Biochemist: The target is a DUF3572 family protein: MRRDPGNTRNSRPQAEETAAAILGWLANEPDMLGRFLALSGVQPNQMRNAVNDPGFLAGMIDFLMGHEPTLLAFCEATDTKPETVAAASHHYSGPGLDSGDY

The starting minibinder is: MSEAEEMLEFEYEILAYVLEVRGRRLGVSSEILEEEKERLREKYEEAKGDPNGAEKLREYMEELIAELRRRQ

Modelled complex:
Amino acid sequence: MRRDPGNTRNSRPQAEETAAAILGWLANEPDMLGRFLALSGVQPNQMRNAVNDPGFLAGMIDFLMGHEPTLLAFCEATDTKPETVAAASHHYSGPGLDSGDY
Amino acid sequence: MSEAEEMLEFEYEILAYVLEVRGRRLGVSSEILEEEKERLREKYEEAKGDPNGAEKLREYMEELIAELRRRQ
Repeated sequence: MRRDPGNTRNSRPQAEETAAAILGWLANEPDMLGRFLALSGVQPNQMRNAVNDPGFLAGMIDFLMGHEPTLLAFCEATDTKPETVAAASHHYSGPGLDSGDY
Repeated sequence: MSEAEEMLEFEYEILAYVLEVRGRRLGVSSEILEEEKERLREKYEEAKGDPNGAEKLREYMEELIAELRRRQ
């Protein structure tokens, strides 16, 4: 009757995997990806740094969560629960993240 | 840079990141992962002159990730 305690306390690896899943899904949705990139203002030569920036990833997740049909389409396509996406949002947007106060 | 080239560069950087994260999660050694990242870069360079390059790059990545999962 033992639980795996690592799963409830390892939010960073799961958040990274969720962010990668969202990015991979957006890569197959070029119109939606284009709209998100335009909103973010990221240029192609900045993209490598952006995907490693918690603030950019938080904005990407919030872009999904801000439109329920989009969020649900992602969750269905990737077999991901909405609460997993919300947890990733909290991970990248939590108190003390660089993008939160700038 | 044309809109197609810009989108291809965005797609390449996204897919390189996805490969890195998913490869680490699947337990792929750093040596193999660096080799796969180099092959992805080569596919990106091939794609630059191709109007369907971004689509072909996405197809390559989906096959690569599926292959890595089969090795678990």

Structural biologist: All the structures and binding effects here come from computation, not measurement.

Biochemist: The first round is Y17F/A54R. Binder Y17 touches target A20, L23 and V51, while A54 has no steady partner. How is the bound state affected?

Structural biologist: It is predicted to be destabilised, so the start remains our working design. F17 keeps those contacts and R54 hydrogen-bonds to target A27's backbone, leaving the loss unexplained.

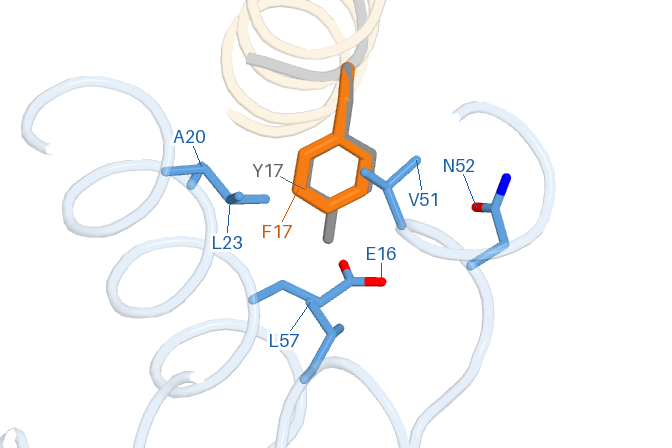
Y17F, with the old side chain gray, the new one orange, and target residues including A20, L23 and V51 blue. The close-ups each come from a single predicted structure, whose polar contacts are dashed; the text follows the consensus of the predictions, so the two can differ.

Biochemist: Would V18I/R58I loosen the hold? V18 touches target A20; R58 meets target A27 and N28, hydrogen-bonding to A27's backbone.

Structural biologist: No, the predicted hold tightens, and this becomes the working design. I18 also reaches target L23, I58 keeps both neighbours without the hydrogen bond, and binder R22 gains a salt bridge to target E17. Fuller hydrophobic packing may help, though neither mutation is isolated.

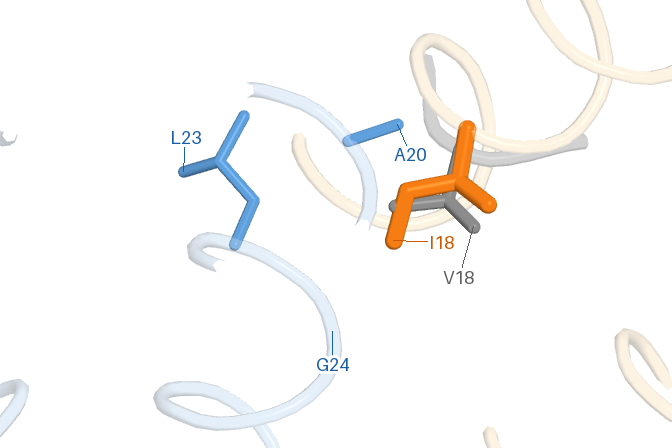
V18I beside target A20, L23 and G24.

Biochemist: Does binding survive E9L/F10I/M61H intact? E9 touches target P44, F10 spans target L37, V42, Q43, P44 and M47, and M61 has no steady contact.

Structural biologist: Yes, and predicted binding improves, so all three carry forward. L9 keeps P44, I10 keeps L37, P44 and M47, and H61 stays unengaged, while binder M7 loses target L33. Aliphatic side chains may suit this nonpolar patch better.

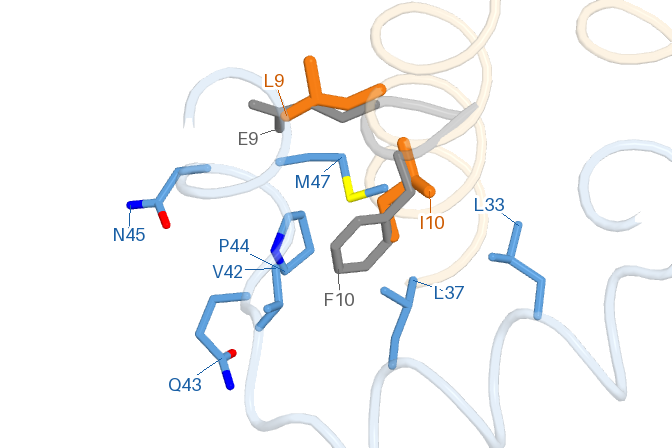
F10I/E9L beside target L37, P44 and M47.

Biochemist: Would I10V/E11G/I58V leave binding unaffected? I10 sits in that patch, E11 touches target A27, and I58 grazes A27 and N28.

Structural biologist: No, predicted binding drops. V10 keeps its partners, but G11 and V58 lose A27. Smaller side chains probably pack less fully, and glycine may weaken the binder's first helix.

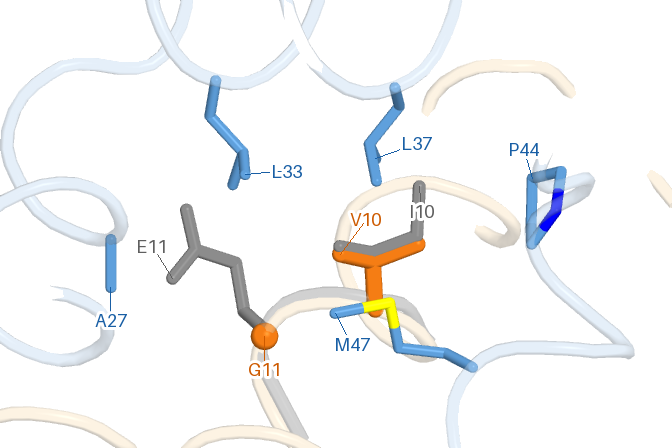
I10V/E11G beside target A27, L37 and M47.

Biochemist: I only have budget for improvements. Does I14L/L15A/I58E qualify? I14 nestles among target L23, L33 and M47, L15 lacks a partner, and I58 skims target A27 and N28.

Structural biologist: It doesn't; predicted binding falls sharply. L14 trades L33 for A27, while binder E58 and E62 hydrogen-bond to N28. Isoleucine's shape may matter more than those added bonds.

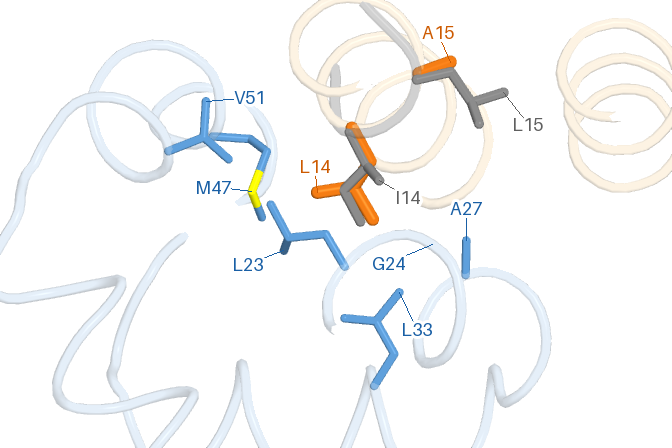
I14L/L15A beside target L23, A27, L33 and M47.

Biochemist: Does E11N/E13D improve binding? E11 touches target A27; E13 lies against target M47 and salt-bridges target R48.

Structural biologist: No, the prediction is roughly neutral, so neither is kept. D13 preserves the bridge, perhaps cushioning the change. N11 only brushes target A27 and L33, and binder L9 loses target P44.

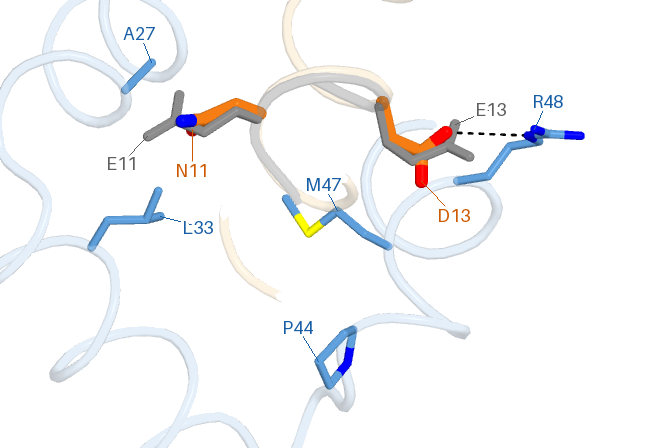
E13D/E11N beside target A27, M47 and R48.

Biochemist: E6H/E11R/E13D changes those same glutamates plus E6, which touches target P44. What happens to the bound state?

Structural biologist: The modelled complex is destabilised. H6 keeps P44 and R11 hydrogen-bonds to target A27's backbone, but D13 now lacks the bridge and binder I18 loses target L23. The shorter acid may reach R48 less reliably.

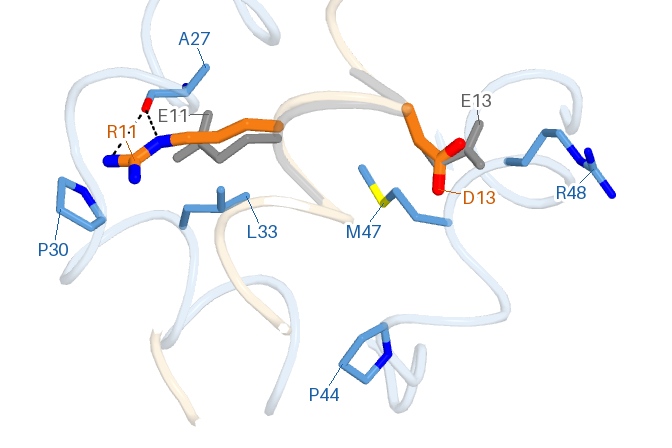
E13D/E11R beside target A27, M47 and R48.

Biochemist: Would you expect E13W/Y17F/G49K to loosen the hold? E13 bridges to target R48, Y17 touches target L23 and V51, and G49 is a loop residue without steady contacts.

Structural biologist: Yes, the predicted hold loosens greatly. W13 lies against target M47 and R48 without a bridge, F17 adds target A20, and K49 stays unengaged. Losing either the charge pair or the flexible loop glycine could contribute.

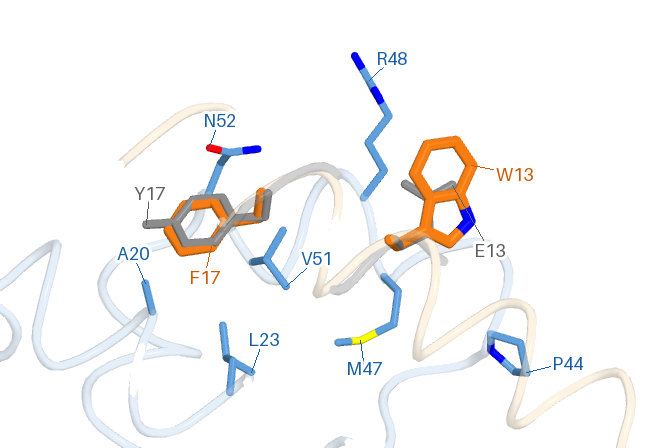
Y17F/E13W beside target L23, M47, R48 and V51.

Biochemist: Does binding survive L9F/I14Y? L9 rests on target P44, and I14 on target L23, L33 and M47.

Structural biologist: No, it is predicted to weaken severely. No reliable binding arrangement emerges, so new contacts are unknown. Tyrosine may be too bulky for position 14.

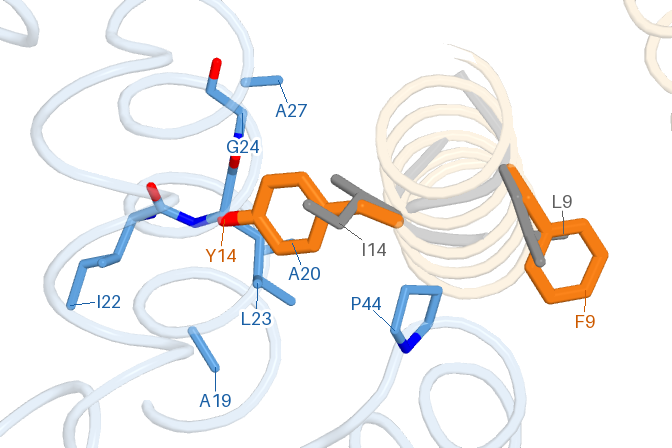
I14Y/L9F laid onto the earlier design's pose, beside target L23, A27 and P44.

Biochemist: Is binding unaffected by L9Y/R22G? L9 touches target P44, and R22 bridges to target E17.

Structural biologist: No, computed binding drops steeply. Y9 keeps P44, but G22 loses the bridge and binder I18 loses target L23, although binder R25 picks up E17. Glycine may also unsettle the helix.

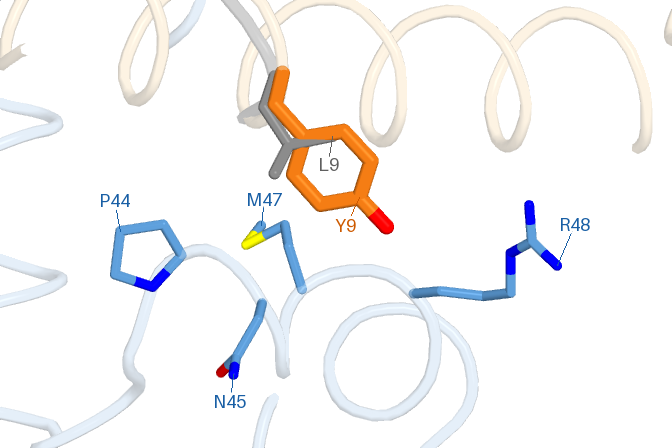
L9Y beside target P44, N45, M47 and R48.

Biochemist: Does Y17W/R24Y/E62L earn a place in my budget? Y17 touches target L23 and V51, R24 bridges to target E16, and E62 grazes target N28.

Structural biologist: No, predicted binding goes far down. W17 adds target A19, A20 and L57 and a hydrogen bond to V51's backbone, but Y24 and L62 disengage. The larger ring may fit awkwardly, or the lost interactions may outweigh its gains.

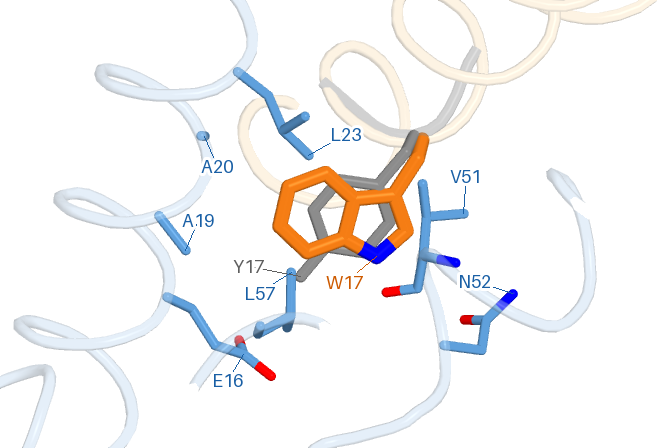
Y17W beside target A19, A20, L23, V51 and L57.

Biochemist: Does I18F/R22Y improve binding? I18 touches target A20 and L23, and R22 pairs with target E17.

Structural biologist: No, the prediction is much worse. Both rings settle on A20, giving up L23 and E17. Those losses probably hurt, even though binder R25 again takes over the bridge.

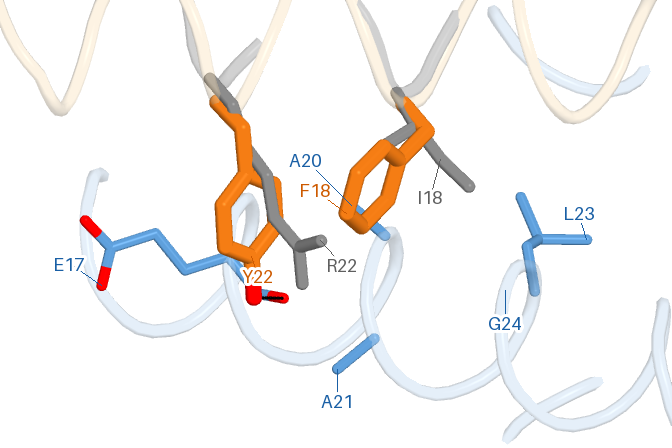
R22Y/I18F beside target E17, A20 and L23.

Biochemist: How does E13L/R24Y/R25E affect the bound state? E13 and R24 bridge to target R48 and E16 respectively, and R25 hydrogen-bonds to target P13's backbone.

Structural biologist: It is strongly destabilised in the prediction. The binder sits differently, with L13 against target L23, L33 and M47, and Y24 and E25 disengaged. The lost polar interactions may have helped align the helix.

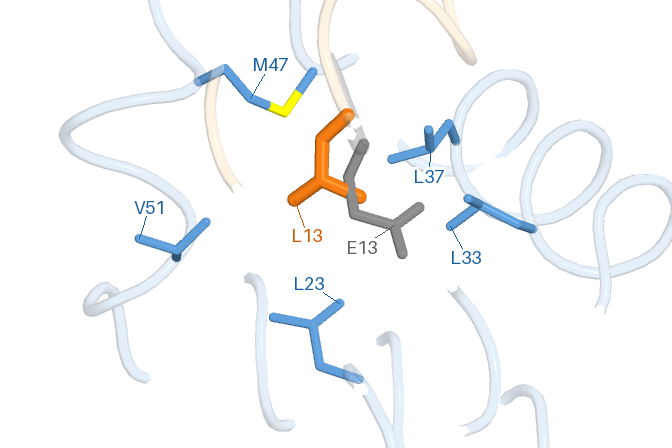
E13L with the old binder laid onto the new pose, beside target L23, L33 and M47.

Biochemist: Would L8A/E13W/Y17F loosen the hold? L8 lacks a partner, E13 meets target M47 and R48, and Y17 meets target L23 and V51.

Structural biologist: No, the predicted hold is about unchanged, and the working design stays. W13 loses the bridge, while F17 adds target A19, A20 and L57, perhaps compensating. This pair fares far worse alongside G49K, suggesting that the loop mutation hurts or L8A helps.

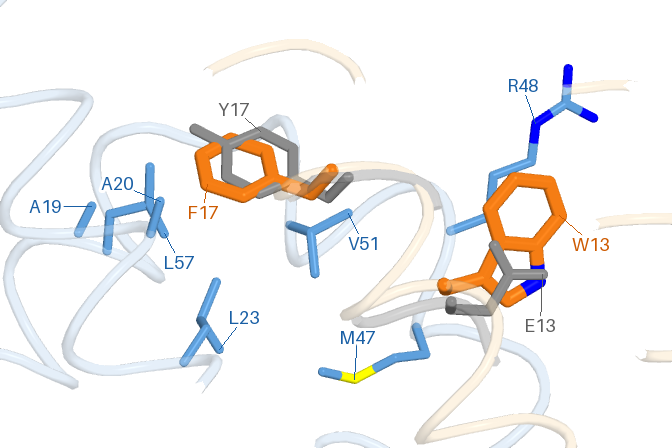
Y17F/E13W beside target A19, L23, R48 and L57.

Biochemist: Does binding withstand Y12G/I14Y/R22L? Y12 grazes target R48, I14 contacts target L23, L33 and M47, and R22 bridges to target E17.

Structural biologist: No, predicted binding weakens drastically, and the binder cannot be placed with confidence. Both variants containing I14Y behave this way, which suggests crowding there without isolating it.

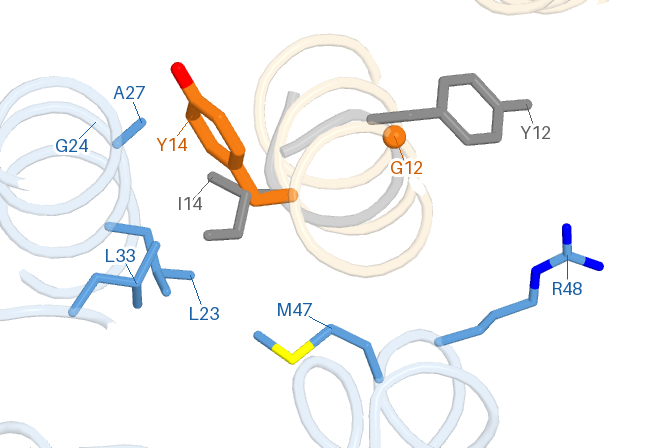
I14Y/Y12G laid onto the earlier design's pose, beside target L23, L33, M47 and R48.

Biochemist: Would E11V/R25A/A54R leave binding as it is? E11 touches target A27, R25 hydrogen-bonds to target P13, and A54 has no steady partner.

Structural biologist: No, predicted binding rises, making this the working design. V11 keeps A27, while R54 hydrogen-bonds to its backbone and leans on target P30. Binder M7 regains target L33, though A25 disengages and binder R24 loses its bridge. Better packing around A27 may be responsible. A54R also appears in the first round's loss, so context seems to matter.

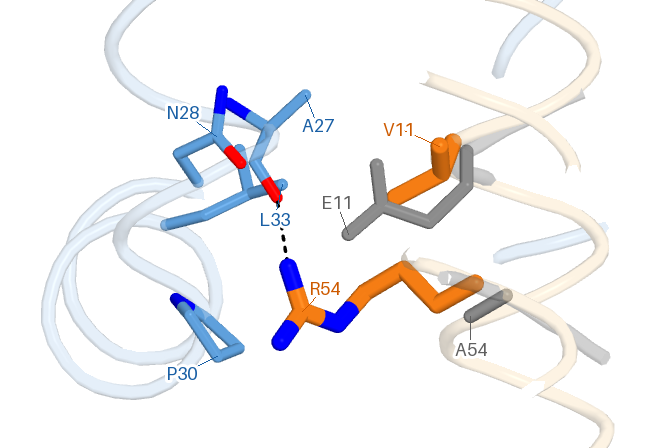
E11V/A54R beside target A27, P30 and L33.

Biochemist: Does I10F/E13L/I14L qualify as an improvement? I10 touches target L33, L37, P44 and M47, E13 bridges to target R48, and I14 meets target L23, L33 and M47.

Structural biologist: It doesn't; computed binding plunges. F10 leaves P44 for target V51 and F56, L13 cannot form the bridge, and L14 loses M47. Extra hydrophobic surface apparently cannot substitute for fit.

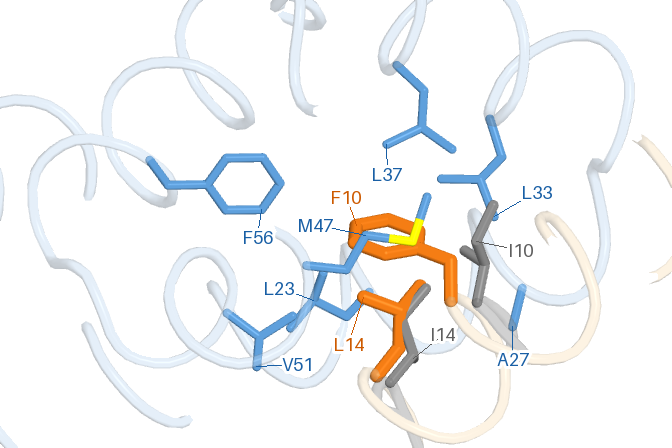
I10F/I14L beside target L33, M47, V51 and F56.

Biochemist: Does I10V/I18F improve binding? I10 has those same partners, and I18 touches target A20 and L23.

Structural biologist: No, predicted binding worsens. V10 keeps its neighbours, but F18 again loses L23, and binder E13 loses its bridge. A ring seems ill suited to position 18.

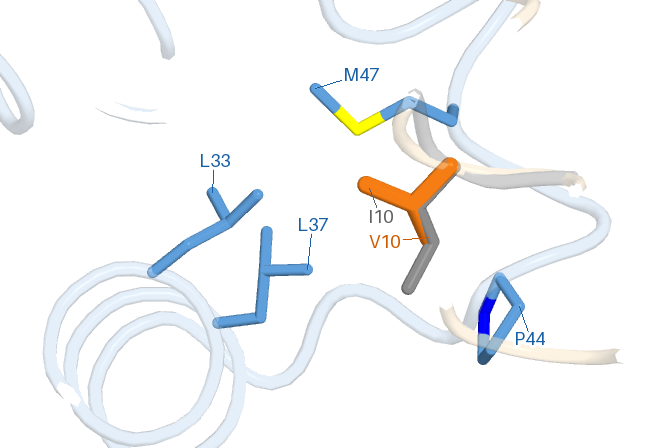
I10V beside target L33, L37, P44 and M47.

Biochemist: What does I10L/I14V/R22H do to the bound state? Both isoleucines touch target L33 and M47, among others, and R22 bridges to target E17.

Structural biologist: It is predicted to be greatly destabilised. L10 and binder M7 lose L33, V14 keeps only target L23, and H22 loses the bridge. Even conservative mutations seem able to unpick this packing.

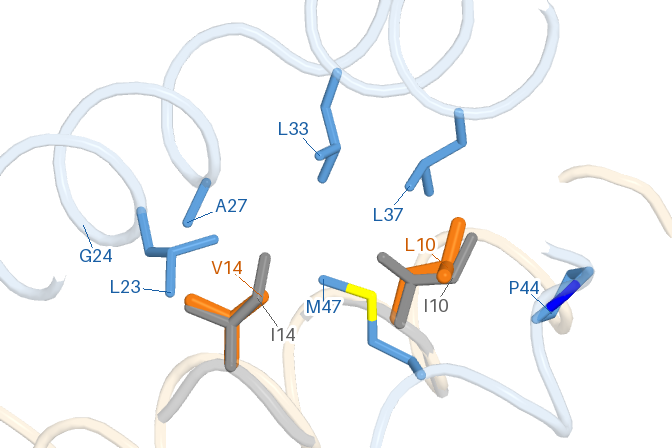
I10L/I14V beside target L23, L33, L37 and M47.

Biochemist: Which design comes out best overall?

Structural biologist: The one carrying E9L/F10I/E11V/V18I/R25A/A54R/R58I/M61H, which has a confidently modelled interface and is predicted to bind far better than the start: MSEAEEMLLIVYEILAYILEVRGRALGVSSEILEEEKERLREKYEEAKGDPNGREKLIEYHEELIAELRRRQ

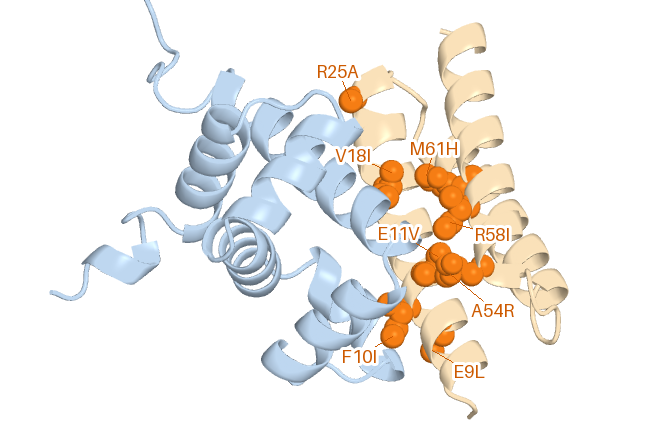
The final complex, with the target pale blue, the binder pale orange, and side chains that differ from the start as orange spheres.

Biochemist: So what does this target want from a binder?

Structural biologist: The predictions favor a closely fitted hydrophobic face on the first helix. Isoleucines at binder positions 10, 14 and 18 cover target A20, L23, L33, L37, P44 and M47. Around them, binder L9 meets target P44, V11 meets target A27, and the Y17 ring meets target L23 and V51. From the third helix, binder R54 and I58 cover target A27, N28 and P30.

They also favor complementary charges at the edges: binder R22 for target E17 and, less strictly, binder E13 for target R48. They disfavor rings at 14 or 18, shortened or reshaped isoleucines at 10 and 14, glycine within the first helix, and replacing R22. Because every round combines mutations, these preferences are inferred from recurring patterns.